# Substitutions in a minibinder against a phage connector protein

The starting design is an 86-residue minibinder that lays two helices against a helical surface of its target, a phage gp6-like head-tail connector protein from bacteria.

Starting design: SPQRLRELIEFYERLARQHQGNLDKLGVTERELAEANAAIAAGPTGKLKRRRSFLENLRDFIRKLIGIYEELMADTTRKIEAEIAQ

Target: MDELLKEFKARMKIYHSSEDDNLKMILAASKEEIQSLVGMFDLTEYPRGKELIFERGRYAYNDQLEYFYPNFQESILNISIDLMSAGEDNGN

Folding the sequences together gives this model.
């Protein structure tokens, strides 16, 4: 979490620590919701999924979360399909 | 404000268009799943079973997305109603 928060703050260009507890809560909710929606993935091995977590977090931080889903609908769909296909490559 | 109301209505219309697109995708997916099931019944293969599994997962995902859009549209409707009441 602390490494994810540092990366998120750098991306957001937030250079103070006064909102760190709020930002951690936003990131935790974003990670849980994205992985529940598209499937589990390793953040270090799947940058596209991590980007989706960060973008949902950015929208939540800016009080615009309702716009995240329609703006990222195609990305969410494509990532979910990628994760489904990766799980099937080992079998029949 | 009239501007806020217009913005909410435009957002609702965007949500409704994407929601209809998701419903259309679900319909196509369910048809393809029925075809895969019929093909498996006629002559099961590993390839057909993998296609069925993929389609079942896709159907389940699209259903989740449909639920999200239903909640967003309900929330937006409540905002529109609140704006009109002012």
């Amino acid at each position: 979490m602390d490494e994810l928060l540092k990366e998120f703050k750098a991306r957001m260009k937030i250079y103070h620590s006064s909102e760190d507890d709020n930002l951690k809560m936003i990131l935790a909710a974003s990670k849980e919701e994205i992985q529940s929606l598209v499937g589990m993935f390793d953040l270090t091995e799947y940058p596209r999924g991590k980007e989706l977590i960060f973008e949902r977090g950015r929208y939540a931080y800016n009080d615009q979360l309702e716009y995240f889903y329609p703006n990222f609908q195609e990305s969410i769909l494509n990532i979910s399909i990628d994760l489904m296909s990766a799980g099937e490559d080992n079998g029949n | 404000s009239p501007q806020r109301l217009r913005e909410l209505i435009e957002f609702y219309e965007r949500l409704a268009r994407q929601h209809q697109g998701n419903l259309d995708k679900l319909g196509v997916t369910e048809r393809e799943l029925a075809e895969a099931n019929a093909a498996i019944a006629a002559g099961p293969t590993g390839k057909l079973k993998r296609r069925r599994s993929f389609l079942e997962n896709l159907r389940d995902f699209i259903r989740k997305l449909i639920g999200i859009y239903e909640e967003l549209m309900a929330d937006t409707t409540r905002k529109i109603e609140a704006e009109i009441a002012q």

Binder helix 1 gathers around target P70 and reaches toward Q73 and L77. Helix 2 runs from target M84, across a hydrophobic patch around L37 and L77, to E66.

Every structure here is predicted, and every binding outcome is computed from those structures rather than measured. Each mutant is made from and compared with the template, the best design so far. Substitutions always refer to binder residues.

## 1. F54M

What happens when helix 2 takes F54M?

Predicted binding is essentially unchanged, so the template stays. F54 rests against target I81, M84 and E88, and its backbone hydrogen-bonds to E88. Methionine only grazes M84, S85 and E88. Elsewhere, binder Y69 gains a hydrogen bond to target Q73, while binder F61 and L72 lose some packing. The ring appears dispensable.

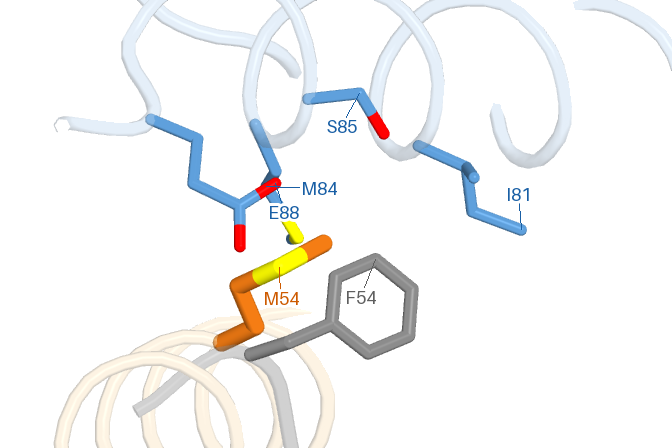
F54M with target I81, M84, S85 and E88, showing the old side chain in gray, the new in orange and target residues in blue. These views use one predicted model apiece and draw its polar contacts as dashes; the text counts only contacts that most of the models share.

## 2. K64R

How does K64R, on helix 2, fare?

It leaves predicted binding about the same and is not kept. The positive charge remains, and a hydrogen bond shifts from the backbone of target S36 to that of L37, plausibly an even trade. Binder F54 also loses its packing against target I81.

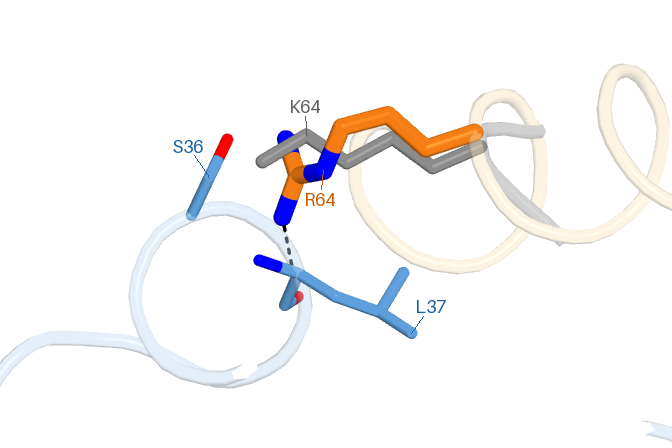
K64R with target S36 and L37.

## 3. Q18E

What does Q18E do on helix 1?

Predicted binding is greatly reduced. Q18 lies against target P70 and hydrogen-bonds to its backbone. Glutamate is similar in size but cannot donate a hydrogen bond to a backbone carbonyl. That may explain the loss, although the mutant cannot be placed reliably on the target.

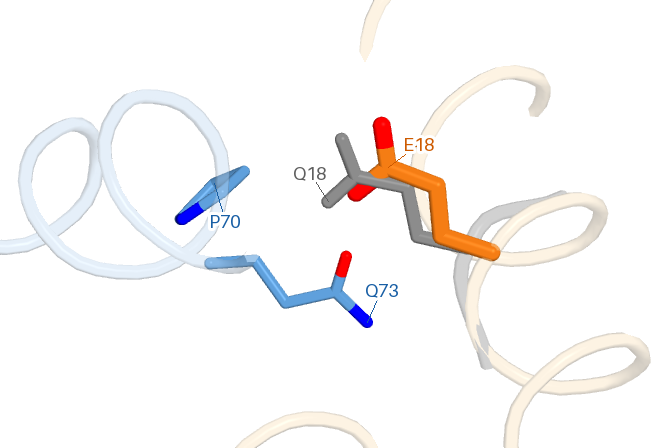
Q18E with target P70 and Q73.

## 4. F11L+Q18E

What follows from F11L+Q18E, both on helix 1?

The pair reduces predicted binding. In the template, the F11 ring sits against target E66, Y67 and P70. Leucine offers less surface, but the mutant's position is uncertain, and Q18E is harmful alone, so F11L cannot be assigned the blame.

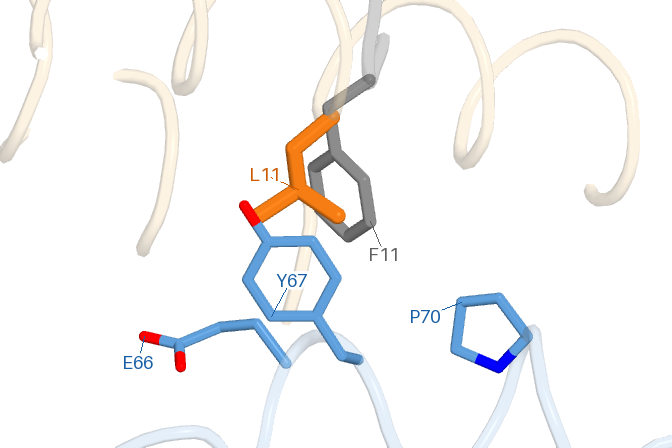
F11L with target E66, Y67 and P70.

## 5. N22H+N57Y

How does the design respond to N22H+N57Y?

Predicted binding is sharply reduced. N22 on helix 1 hydrogen-bonds to target Q73, and N57 on helix 2 contacts target M84. Bulkier rings might disturb either site, but there is no dependable model to show which.

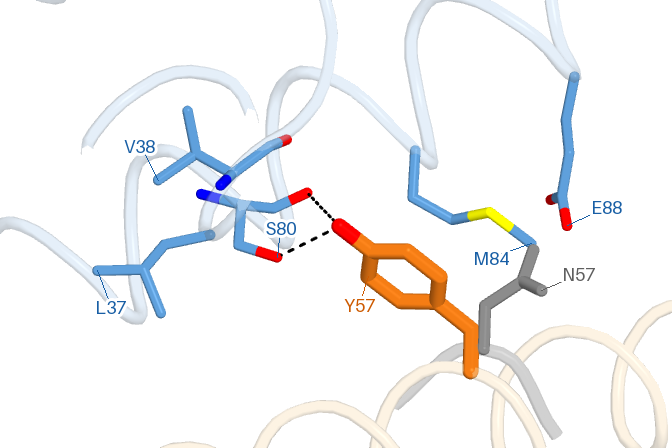
N57Y with target L37, V38, S80, M84 and E88.

## 6. F11V+Y69T

What is the effect of F11V+Y69T?

A large reduction in predicted binding results. Short, branched side chains replace the F11 ring near target P70 and the binder's Y69 ring, which meets target Q73 from helix 2. They may not reach as far, and both suit helices less well, though the new contacts are unresolved.

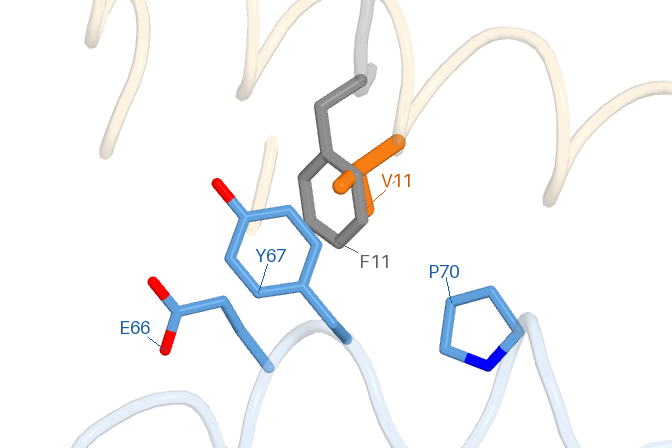
F11V with target E66, Y67 and P70.

## 7. F11M+F54T

Where does F11M+F54T leave the design?

Its predicted binding is reduced, and its placement is unclear. The binder gives up aromatic rings near both target P70 and target M84. Lost packing is a reasonable guess, but neither substitution is tested alone.

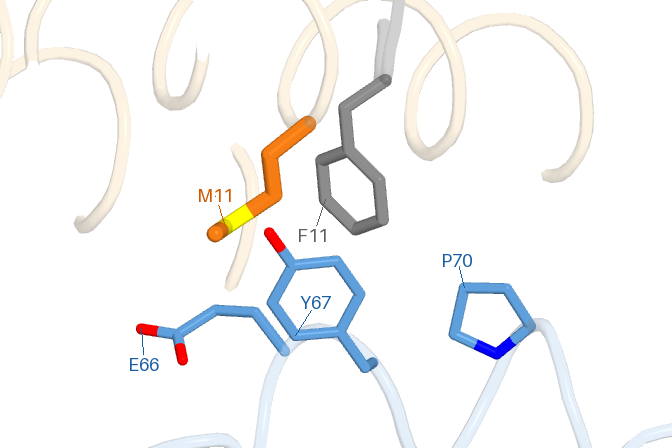
F11M with target E66, Y67 and P70.

## 8. F11Y+I68V

How does F11Y+I68V compare with the template?

This mutant has reduced predicted binding. Tyrosine adds a hydroxyl to the ring beside target P70, while valine shortens I68, which meets target L37 and Y69 from helix 2. Either could impair the fit, and the model is too uncertain to decide.

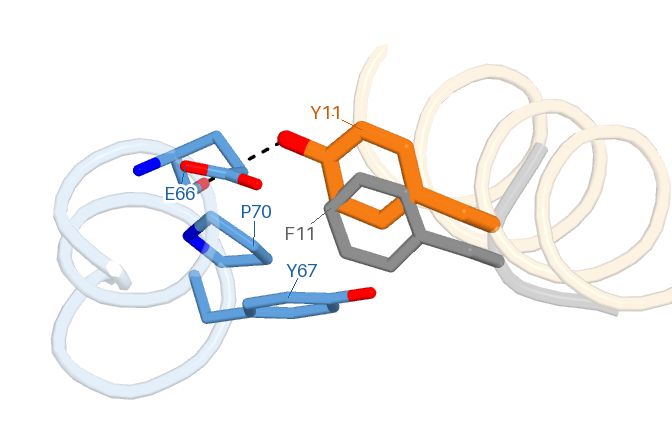
F11Y with target E66, Y67 and P70.

## 9. N22T+F54M

What comes of N22T+F54M?

Predicted binding is greatly reduced. Since F54M alone is tolerated, suspicion falls on N22T or the combination. Threonine may be too short to preserve the hydrogen bond to target Q73, though no trustworthy structure confirms this.

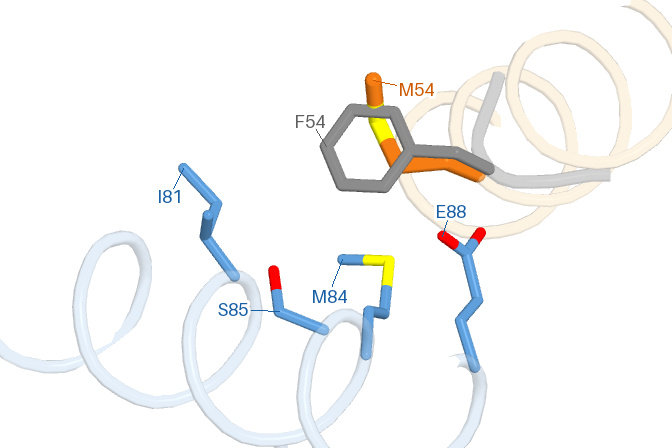
F54M with target I81, M84, S85 and E88.

## 10. F11Y+K79L

What should we expect from F11Y+K79L?

It strongly reduces predicted binding. K79 on helix 2 forms a salt bridge with target E66, which binder F11 also touches. Leucine cannot form that bridge, but with F11Y present and the binding geometry unsettled, the cause remains open.

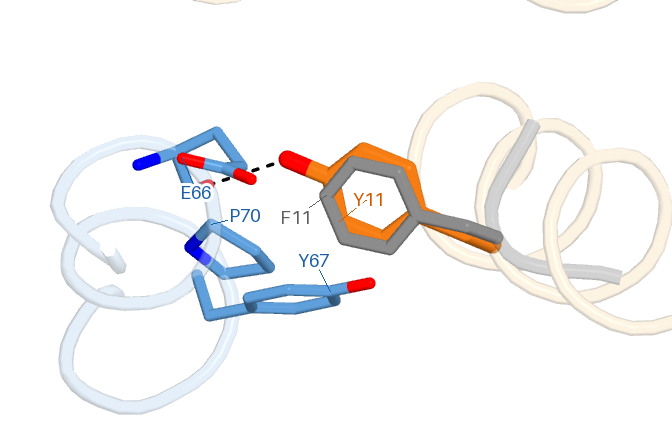
F11Y with target E66, Y67 and P70.

## 11. G46Q+F61E

How does G46Q+F61E, on helix 2, turn out?

Predicted binding is much reduced, with no reliable placement. G46 makes no lasting target contact, whereas F61 nestles among target L37, I76, L77, S80 and M84. A charge in that largely hydrophobic patch is the likelier problem.

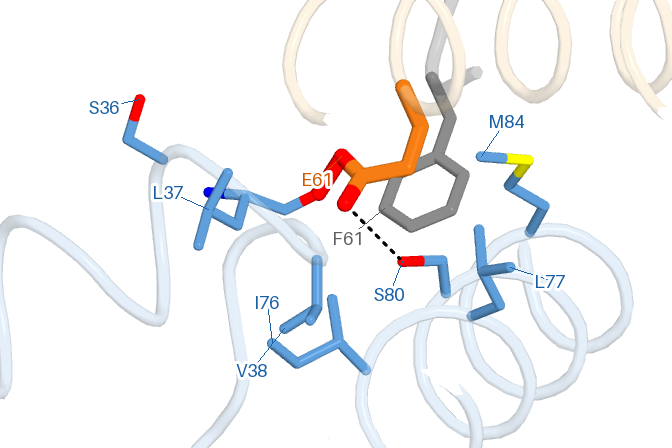
F61E with target L37, I76, L77, S80, M84 and their neighbors.

## 12. F61D

What does F61D do by itself?

The reduction in predicted binding is large. Although the new contacts are unknown, this mutant isolates position 61. Aspartate, like glutamate, probably pays heavily to shed water beside target L37 and L77.

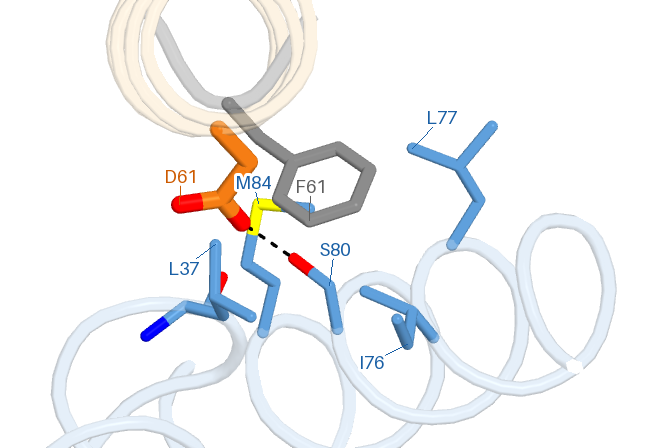
F61D with target L37, I76, L77, S80 and M84.

## 13. L65I

What happens with L65I on helix 2?

Predicted binding is effectively unchanged, and leucine stays. L65 brushes target Q73, and isoleucine also brushes L37 and I76. These contacts seem too light to matter.

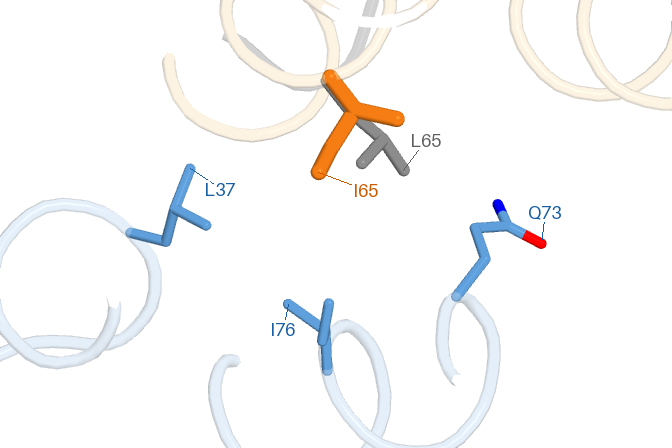
L65I with target L37, Q73 and I76.

## 14. F11W+Y69H

How does F11W+Y69H perform?

It reduces predicted binding. Both positions remain aromatic, with a larger side chain at the site facing target P70 and a smaller, more polar one at the site facing Q73. Ring shape may matter, but the uncertain model cannot separate their effects.

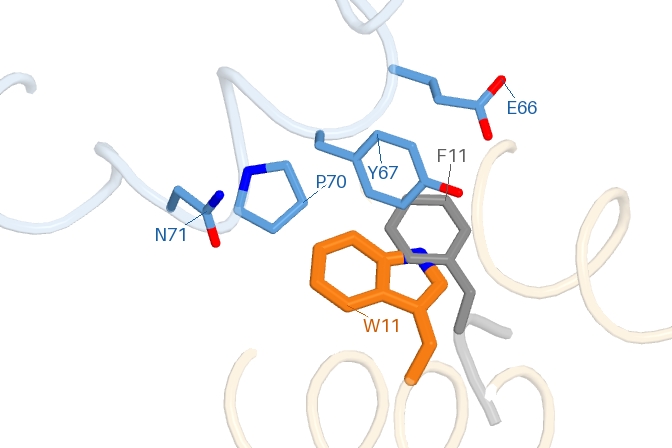
F11W with target E66, Y67, P70 and N71.

## 15. F54R+I68Y

What results from F54R+I68Y on helix 2?

Predicted binding is reduced. Arginine could pair with target E88, but also brings charge toward hydrophobic I81 and M84. Tyrosine might crowd target L37 and Y69. Without a credible structure, both ideas remain conjecture.

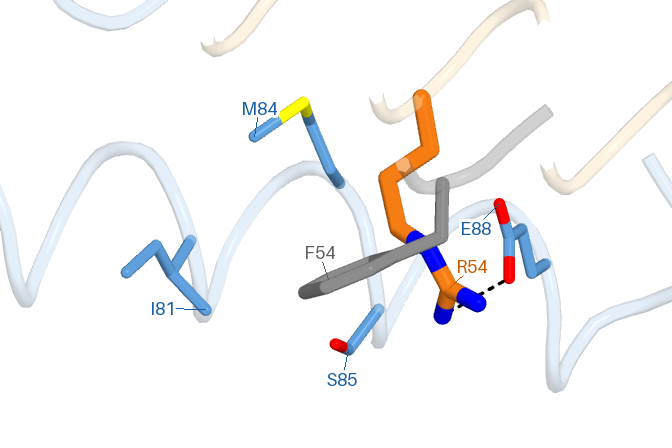
F54R with target I81, M84, S85 and E88.

## 16. F54M+E56I

How does helix 2 respond to F54M+E56I?

Predicted binding is about unchanged, so the starting design remains the template. M54 skims target M84 and E88, and position 56 has no persistent target contact before or after. Binder F61 and Y69 lose packing against target M84 and Q73, respectively, at little apparent cost.

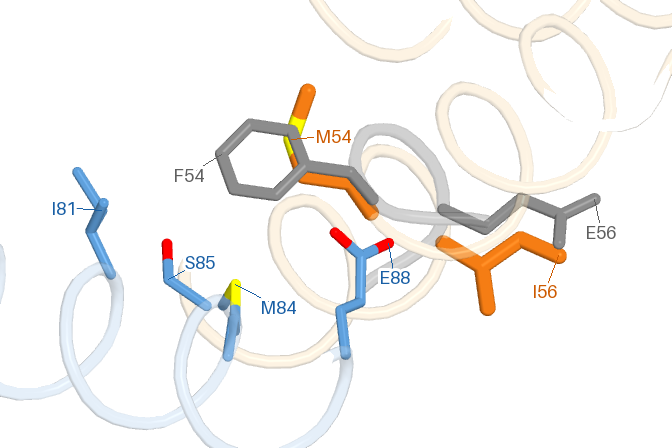
F54M+E56I with target I81, M84, S85 and E88.

## 17. N57R

What does N57R do on helix 2?

Predicted binding is greatly improved, and this mutant becomes the template. Arginine retains the packing against target M84 and adds a hydrogen bond to its backbone. Its length probably lets a donor reach a carbonyl that asparagine cannot. Meanwhile, binder Q18 takes up packing against target Q73 as binder Y69 loses it.

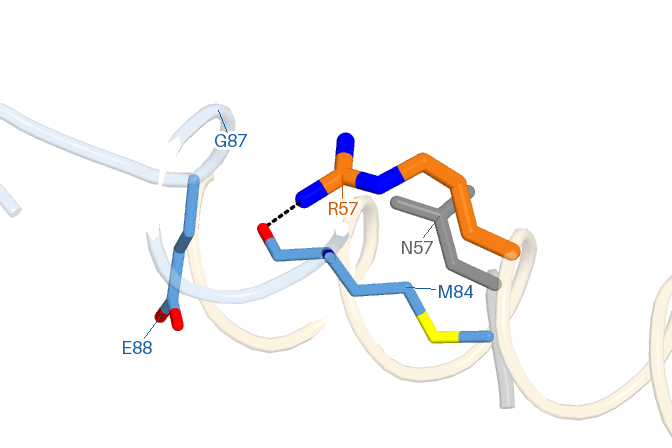
N57R with target M84, G87 and E88.

## 18. F61L+K64R

With R57 in place, what is the effect of F61L+K64R?

The pair improves predicted binding, and both substitutions join the template. L61 keeps target L37 and L77 from phenylalanine's broader footprint. R64 preserves the hydrogen bond to the target S36 backbone, adds one to its side chain, and lies against S36 and L37.

Elsewhere, binder L65 settles against target L77, and binder Y69 replaces Q18 against target Q73. Target M84 loses its hydrogen bond from binder R57 and its packing with binder L58.

K64R made no clear difference on the earlier template, so the smaller leucine may help arginine fit. F61L is never tested alone, however, and the credit belongs to the pair.

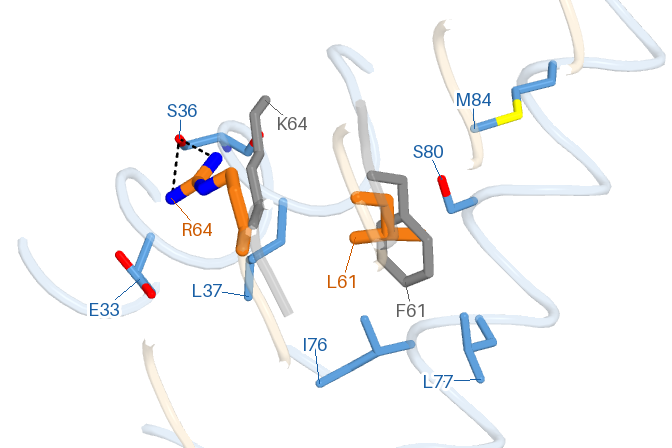
F61L+K64R with target residues including S36, L37, L77 and M84.

## 19. R14K+F54L

What does R14K+F54L do to this template?

Predicted binding is reduced, and neither substitution is kept. On helix 1, lysine retains arginine's packing against target P70 and its hydrogen bond to N71, but loses the bond to the P70 backbone. L54 contacts target M84 as F54 does. The missing bond is a plausible cause, though F54L may contribute.

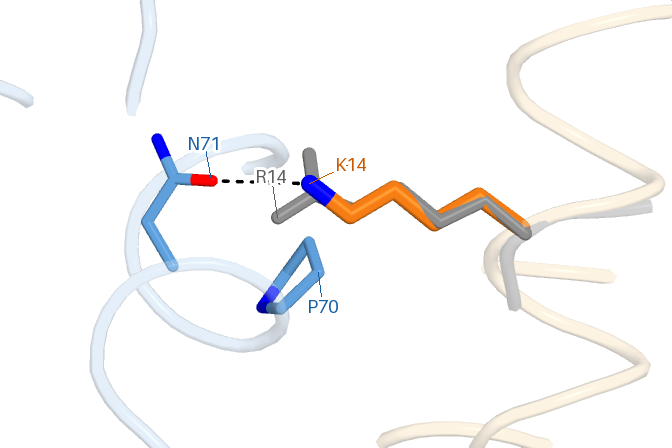
R14K with target P70 and N71.

## What the target asks of a binder

The best design overall carries N57R+F61L+K64R. Its interface is modelled with confidence, and its predicted binding is greatly improved over the start.

Final design: SPQRLRELIEFYERLARQHQGNLDKLGVTERELAEANAAIAAGPTGKLKRRRSFLERLRDLIRRLIGIYEELMADTTRKIEAEIAQ

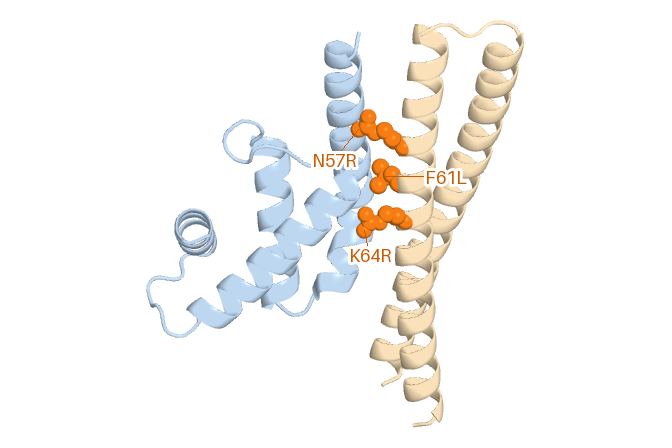
The final complex, with the target in pale blue, the binder in pale orange and side chains that differ from the start as orange spheres.

On binder helix 1, the predictions favor keeping hydrophobic F11 and L15 against target P70, along with polar side chains that hydrogen-bond nearby: R14 and Q18 to the P70 backbone, R14 to target N71, and N22 to target Q73. The evidence is clearest for Q18, since positions 11, 14 and 22 change only in pairs and L15 is never varied.

On helix 2, they favor arginine at 57 beside target M84, and leucine at 61 against target L37 and L77 together with arginine at 64 beside target S36. Binder L65, I68, Y69 and L72 complete the packing. In the starting design, methionine at 54 and isoleucine at 65 are tolerated without benefit.

The predictions argue most directly against acidic side chains at binder positions 18 and 61. They favor a hydrophobic center over target L37 and L77, flanked by hydrogen-bond donors long enough to reach the target's backbone.